The starting design was a 73-residue helical minibinder directed against a toxin from Actinomycetota.

Target sequence, possibly a single domain of the toxin: MEISASARKHGIPDVDIRHAWANALRLIEFDYQGEERLLVIGPDASGRLLELAVPVDGPTRIIHADGLRTRFYDYLR

Starting binder sequence: SLVKKIAKIVKNLLKNYPKEGKEYEEEISKEKSDRDILKVQLKYLEELEKKAKNEPDLFETVQVFIGAVKRML

Backbone model:
């Protein structure tokens, strides 16, 4: 898995991004500006939930990582 | 649908294995239910897992999608 520069802009350490990816709890489809993406929800190394994004046409790259926004908590139900 | 996006992801992951990619597209085109589509996706993800043992980035990605497809079945 490759972590892009855009995925690092919110300051999530690589170890936490890799932990959330390896322990993904939910995958959700979404489109962004005409591009197909997956939203991936998983825990960081401390158990805090992160949101990750991967492009459907390049799924070995994580292009977004941040703390899970509260609007997305409903995906966990 | 998530099943359709995963189908596109599996196609992308097979891009460097054109024989398997062609077989995958043929098998996927025959299936109509999400459950049968997921079974084909899992078959080809497991084949990719075997081929990617020495490609850590691909191997790691394939394992995540194997887990996801199994949870959907």
């Amino acid at each position: 898995m490759e972590i892009s520069a855009s995925a690092r802009k919110h300051g999530i350490p690589d170890v936490d991004i890799r932990h959330a990816w390896a322990n993904a709890l939910r995958l959700i489809e979404f489109d962004y500006q005409g591009e197909e993406r997956l939203l991936v929800i998983g825990p960081d190394a401390s158990g805090r939930l992160l949101e990750l994004a991967v492009p459907v046409d390049g799924p070995t790259r994580i292009i977004h990582a941040d703390g899970l926004r509260t609007r997305f908590y409903d995906y966990l139900r | 649908s998530l099943v359709k996006k995963i189908a596109k992801i599996v196609k992308n992951l097979l891009k460097n294995y054109p024989k398997e990619g062609k077989e995958y597209e043929e098998e996927i085109s025959k299936e109509k239910s999400d459950r049968d589509i997921l079974k084909v996706q899992l078959k080809y993800l497991e084949e990719l897992e075997k081929k990617a043992k020495n490609e850590p980035d691909l191997f790691e990605t394939v394992q995540v999608f194997i887990g996801a497809v199994k949870r959907m079945l």

All structures and outcomes described here were computed, and none was tested experimentally.

The binder met the target mainly through helices 1 and 4. Its N-terminus lay against target L27 and E29, and helix 1 ran past the acidic D31 and E36 to the target loop carrying V56, D57 and P59. Helix 4 covered target W21, L27 and L38, while its own D57 and E60 reached target M1. Each variant was made from the best design so far, called the template.

## Variant 1: L2→Y

When L2→Y was introduced into the template, predicted binding was greatly weakened. Binder L2, at the start of helix 1, had rested on target L27 and made a backbone hydrogen bond to E29. The variant could not be placed reliably, suggesting that the site had no room for an aromatic ring.

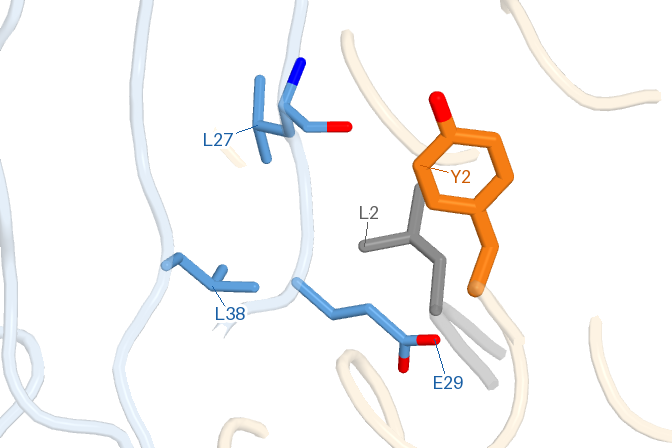
L2→Y laid onto the earlier pose, with the old side chain in gray, the new one in orange and target L27, E29 and L38 in blue. Throughout, dashed lines are the polar contacts of just the one model drawn; the discussion ignores those that don't recur across predictions.

## Variant 2: K4→R

If K4→R was made, the binder was expected to bind about equally well. Neither basic residue at this helix 1 position kept a steady hold on the target. Neighboring binder K5 lost its packing against target L38 at no evident cost, and the template kept K4.

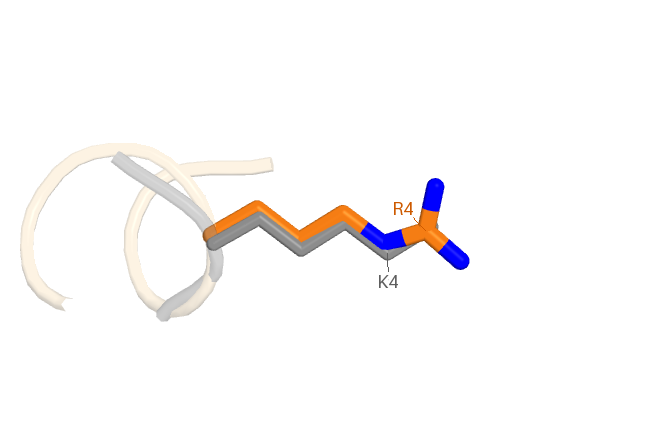
K4→R, with no target residue near enough to be drawn.

## Variant 3: F65→E

Swapped into the template, F65→E severely impaired predicted binding. Binder F65 in helix 4 had nestled against target W21, L27 and L38, and no dependable binding mode emerged with glutamate. Replacing the ring with a charge in this hydrophobic patch probably both removed packing and imposed a desolvation cost.

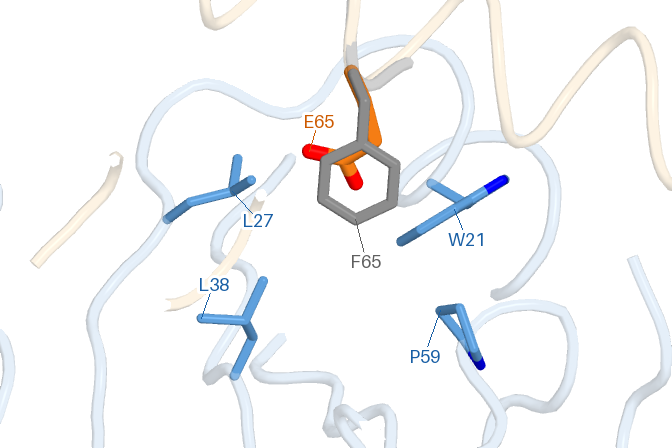
F65→E laid onto the earlier pose, beside target W21, L27, L38 and P59.

## Variant 4: T61→A

When T61→A was introduced, predicted binding improved, and the variant became the template. Threonine at this helix 4 position had touched target W21 and T60, whereas alanine touched only T60. Binder E60 gained a backbone hydrogen bond to target W21, binder N12 moved its hydrogen bond from the backbone of target D57 to that of V56, and binder K5 lost contact with target L38. The smaller side chain may have let the helices settle more favorably.

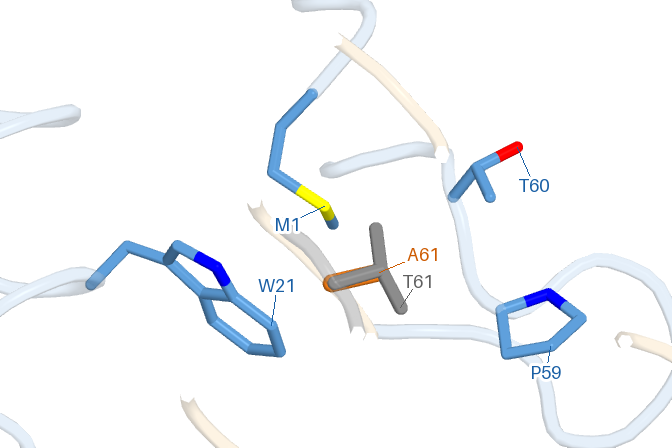
T61→A with target M1, W21, P59 and T60.

## Variant 5: S1→K

With S1→K, the binder was predicted to bind worse. Its first residue, just ahead of helix 1, made a backbone hydrogen bond to target E29 in both designs. Lysine formed no salt bridge with that acid, and the contacts did not explain the loss.

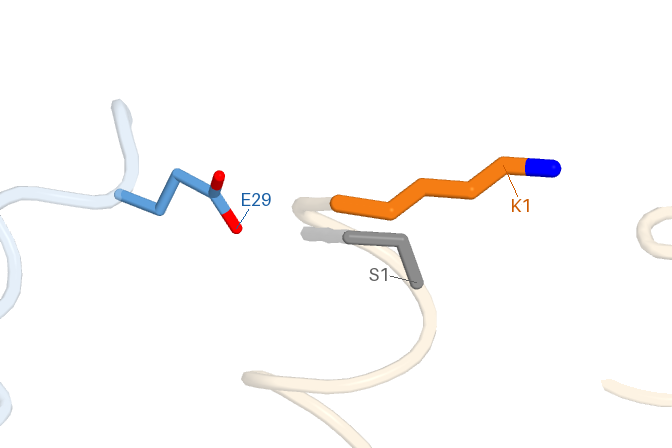
S1→K beside target E29.

## Variant 6: S1→H

Placed in the template, S1→H impaired modelled binding. The backbone hydrogen bond to target E29 again survived, leaving no clear cause. Serine often caps the start of a helix, a role that histidine and lysine might have filled less well.

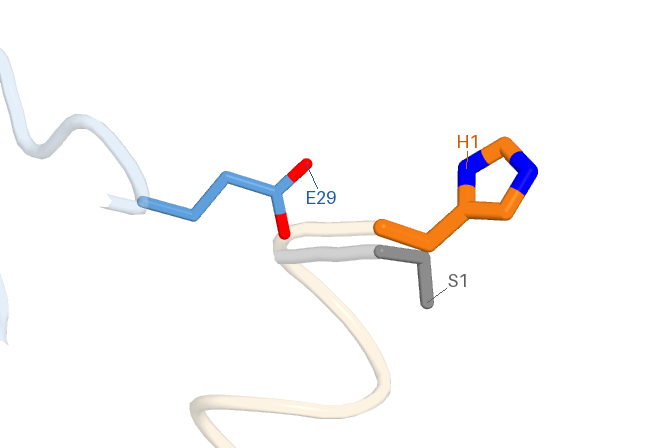
S1→H beside target E29.

## Variant 7: D57→F

When D57→F was introduced, predicted binding weakened. Binder D57 in helix 4 had packed against target M1 and hydrogen-bonded to its backbone. Phenylalanine touched both M1 and E2, but its side chain could not make that bond, and the wider contact apparently did not compensate.

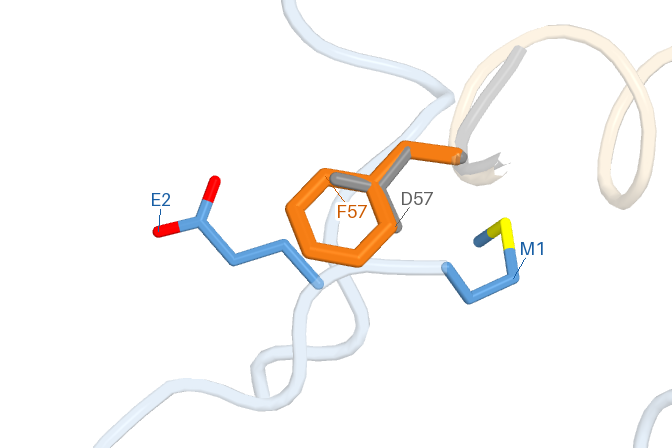
Binder D57→F with target M1 and E2.

## Variant 8: K5→V

Once K5→V was made, the binder was predicted to bind far better, and the swap joined T61→A in the template. Binder K5 in helix 1 had lain against target E29 and E36 and formed salt bridges with D31 and E36. Valine retained only the packing on E29, so the contacts alone did not account for the gain. Exposed salt bridges often contribute little, and a compact nonpolar residue may have fitted without the cost of immobilizing and desolvating a lysine.

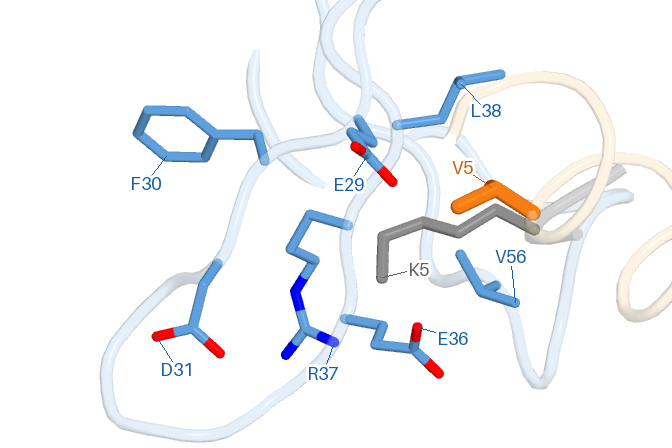
K5→V with nearby target residues including E29, D31, E36, L38 and V56.

## Variant 9: S1→R

Swapped into the new template, S1→R impaired predicted binding. Arginine only grazed target E29, and the backbone hydrogen bond seen with serine was gone. That loss may have contributed, but lysine and histidine had kept the bond and also fared worse, pointing to a preference for a small or helix-capping residue.

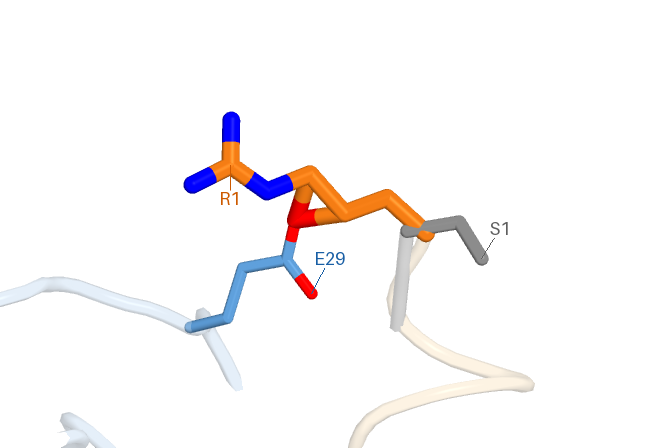
S1→R beside target E29.

## Variant 10: D57→Y

When D57→Y was introduced, computed binding weakened. Like phenylalanine, tyrosine lay against target M1 and E2 and gave up the hydrogen bond to the M1 backbone. Its hydroxyl, at the far end of the ring, was presumably too poorly placed to stand in for the carboxylate.

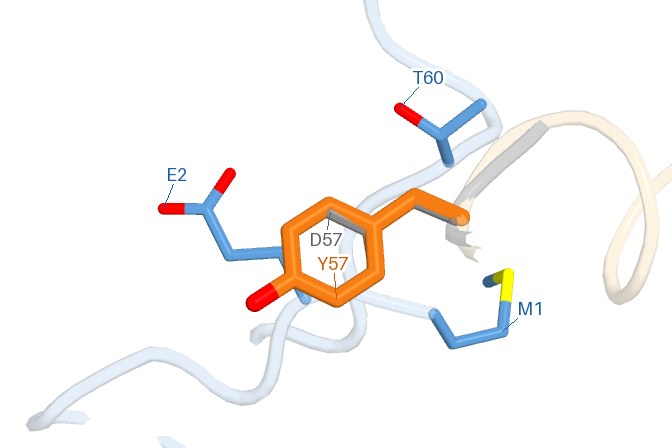
Binder D57→Y with target M1, E2 and T60.

## Variant 11: N54→G

If N54→G was made, the binder was expected to bind about as well as before. Position 54 sat in a binder loop ahead of helix 4, where neither residue engaged the target consistently. Any added flexibility seemed to matter little, and the swap was not carried forward.

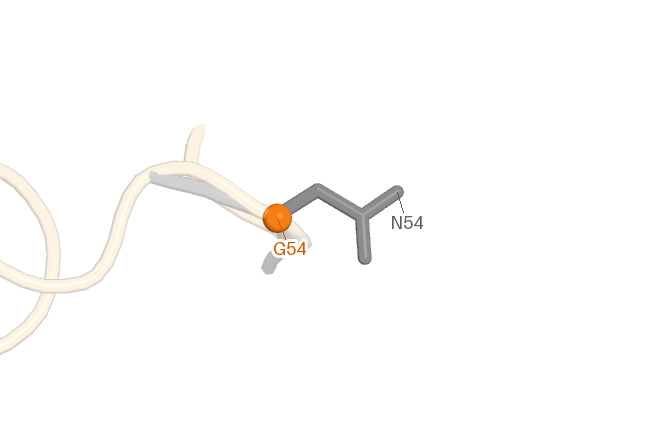
N54→G, with no target residue close enough to be shown.

## Variant 12: K8→D

Introduced into the template, K8→D impaired predicted binding. Binder K8 in helix 1 had packed against target E36 and V56 and formed a salt bridge with E36. Aspartate lost these contacts and put a negative charge near E36, probably turning attraction into repulsion.

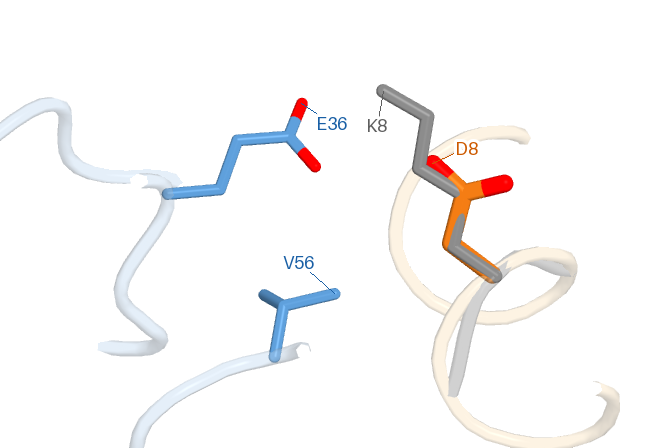
K8→D with target E36 and V56.

## Variant 13: D57→E

When D57→E was introduced, modelled binding weakened despite the conserved charge. Glutamate touched target M1 and E2 but lost the bond to the M1 backbone and brought its charge close to the acidic E2. Binder F65 gained contact with target P59, which was not enough to offset the change. Every replacement tried for binder D57 had broken the same hydrogen bond, suggesting that aspartate's short reach mattered.

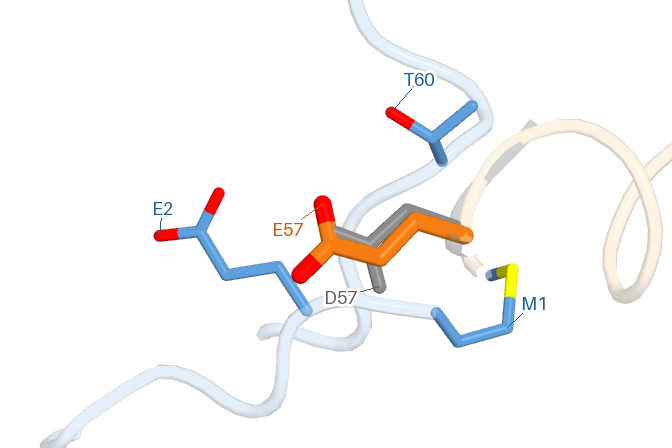
Binder D57→E with target M1, E2 and T60.

## Variant 14: L2→F

With L2→F, the binder was predicted to bind far worse. Leucine had packed against target L27, while the phenylalanine variant found no well-defined position on the target. Because tyrosine had behaved alike, the bulk or shape of the ring was a likelier cause than its hydroxyl.

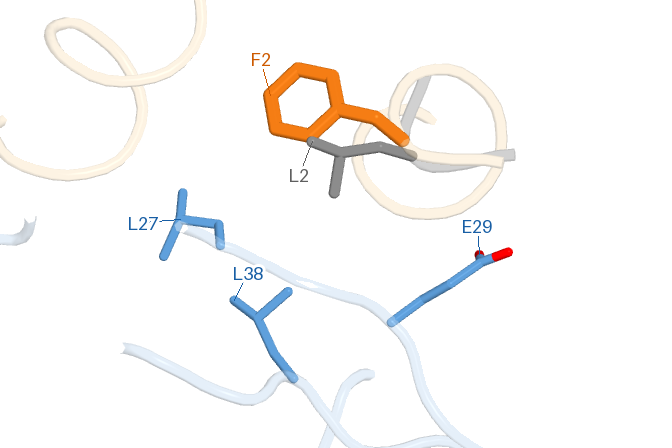
L2→F with target L27, E29 and L38.

## Variant 15: F65→Y

Swapped into the template, F65→Y boosted predicted binding and was carried forward. Tyrosine preserved the ring's contacts with target W21, L27 and L38, added packing against P59 and hydrogen-bonded to the P59 backbone. Binder D57 also gained a backbone-to-backbone hydrogen bond with target M1. Unlike glutamate, tyrosine apparently satisfied the hydrophobic patch while reaching a polar partner at its edge.

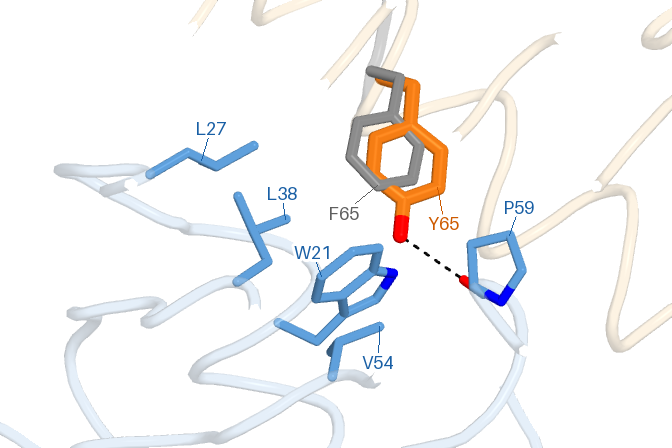
F65→Y with target W21, L27, L38, V54 and P59.

## Variant 16: L58→H

When L58→H was introduced, predicted binding weakened. Binder L58 in helix 4 had only brushed target T60. Histidine packed against it, and binder A61 gained contact with target M1. These added contacts did not explain the decline, though histidine's lower helix propensity may have played a part.

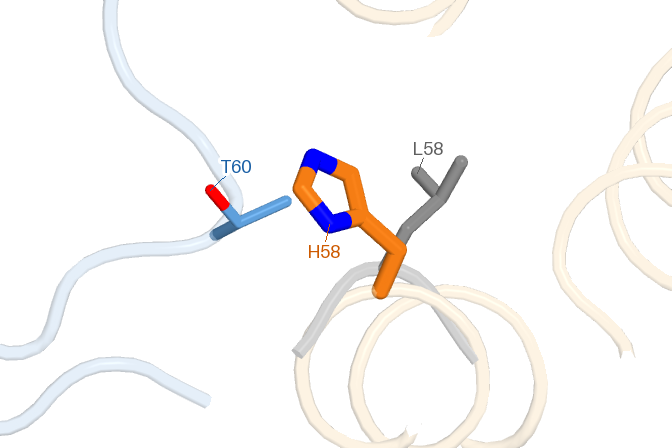
L58→H beside target T60.

## The final design and the target's preferences

The best design carried T61→A + K5→V + F65→Y and was predicted to bind far better than the starting design, with a confidently modelled interface.

Final binder sequence: SLVKVIAKIVKNLLKNYPKEGKEYEEEISKEKSDRDILKVQLKYLEELEKKAKNEPDLFEAVQVYIGAVKRML

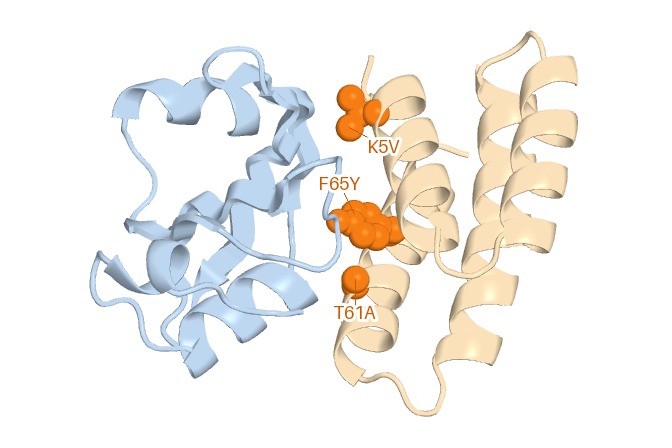
The final complex, with the target in pale blue, the binder in pale orange and the changed side chains V5, A61 and Y65 as orange spheres.

Along helix 1, the predictions favored leucine at binder position 2 against target L27, a compact valine at 5 against E29, and lysine at 8 to pair with E36, all preceded by serine at 1. Binder I9, N12 and L13 held the target loop from V56 to P59, although they were never varied.

Along helix 4, they favored aspartate at binder position 57 to bond with the target M1 backbone, a small alanine at 61, and tyrosine at 65 to cover target W21, L27 and L38 while bonding to the P59 backbone. Binder E60 formed a salt bridge with target R18, and binder V64 packed against target W21 and A22, again with no alternatives tested.

The swaps most strongly disfavored were aromatic rings at binder position 2 and an acid at 65. The predictions also argued against large basic residues or histidine at 1, an acid at 8, longer or aromatic side chains at 57, and histidine at 58. Overall, they favored well-fitted nonpolar side chains and hydrogen bonds to the target backbone over simply facing each target acid with a positive charge.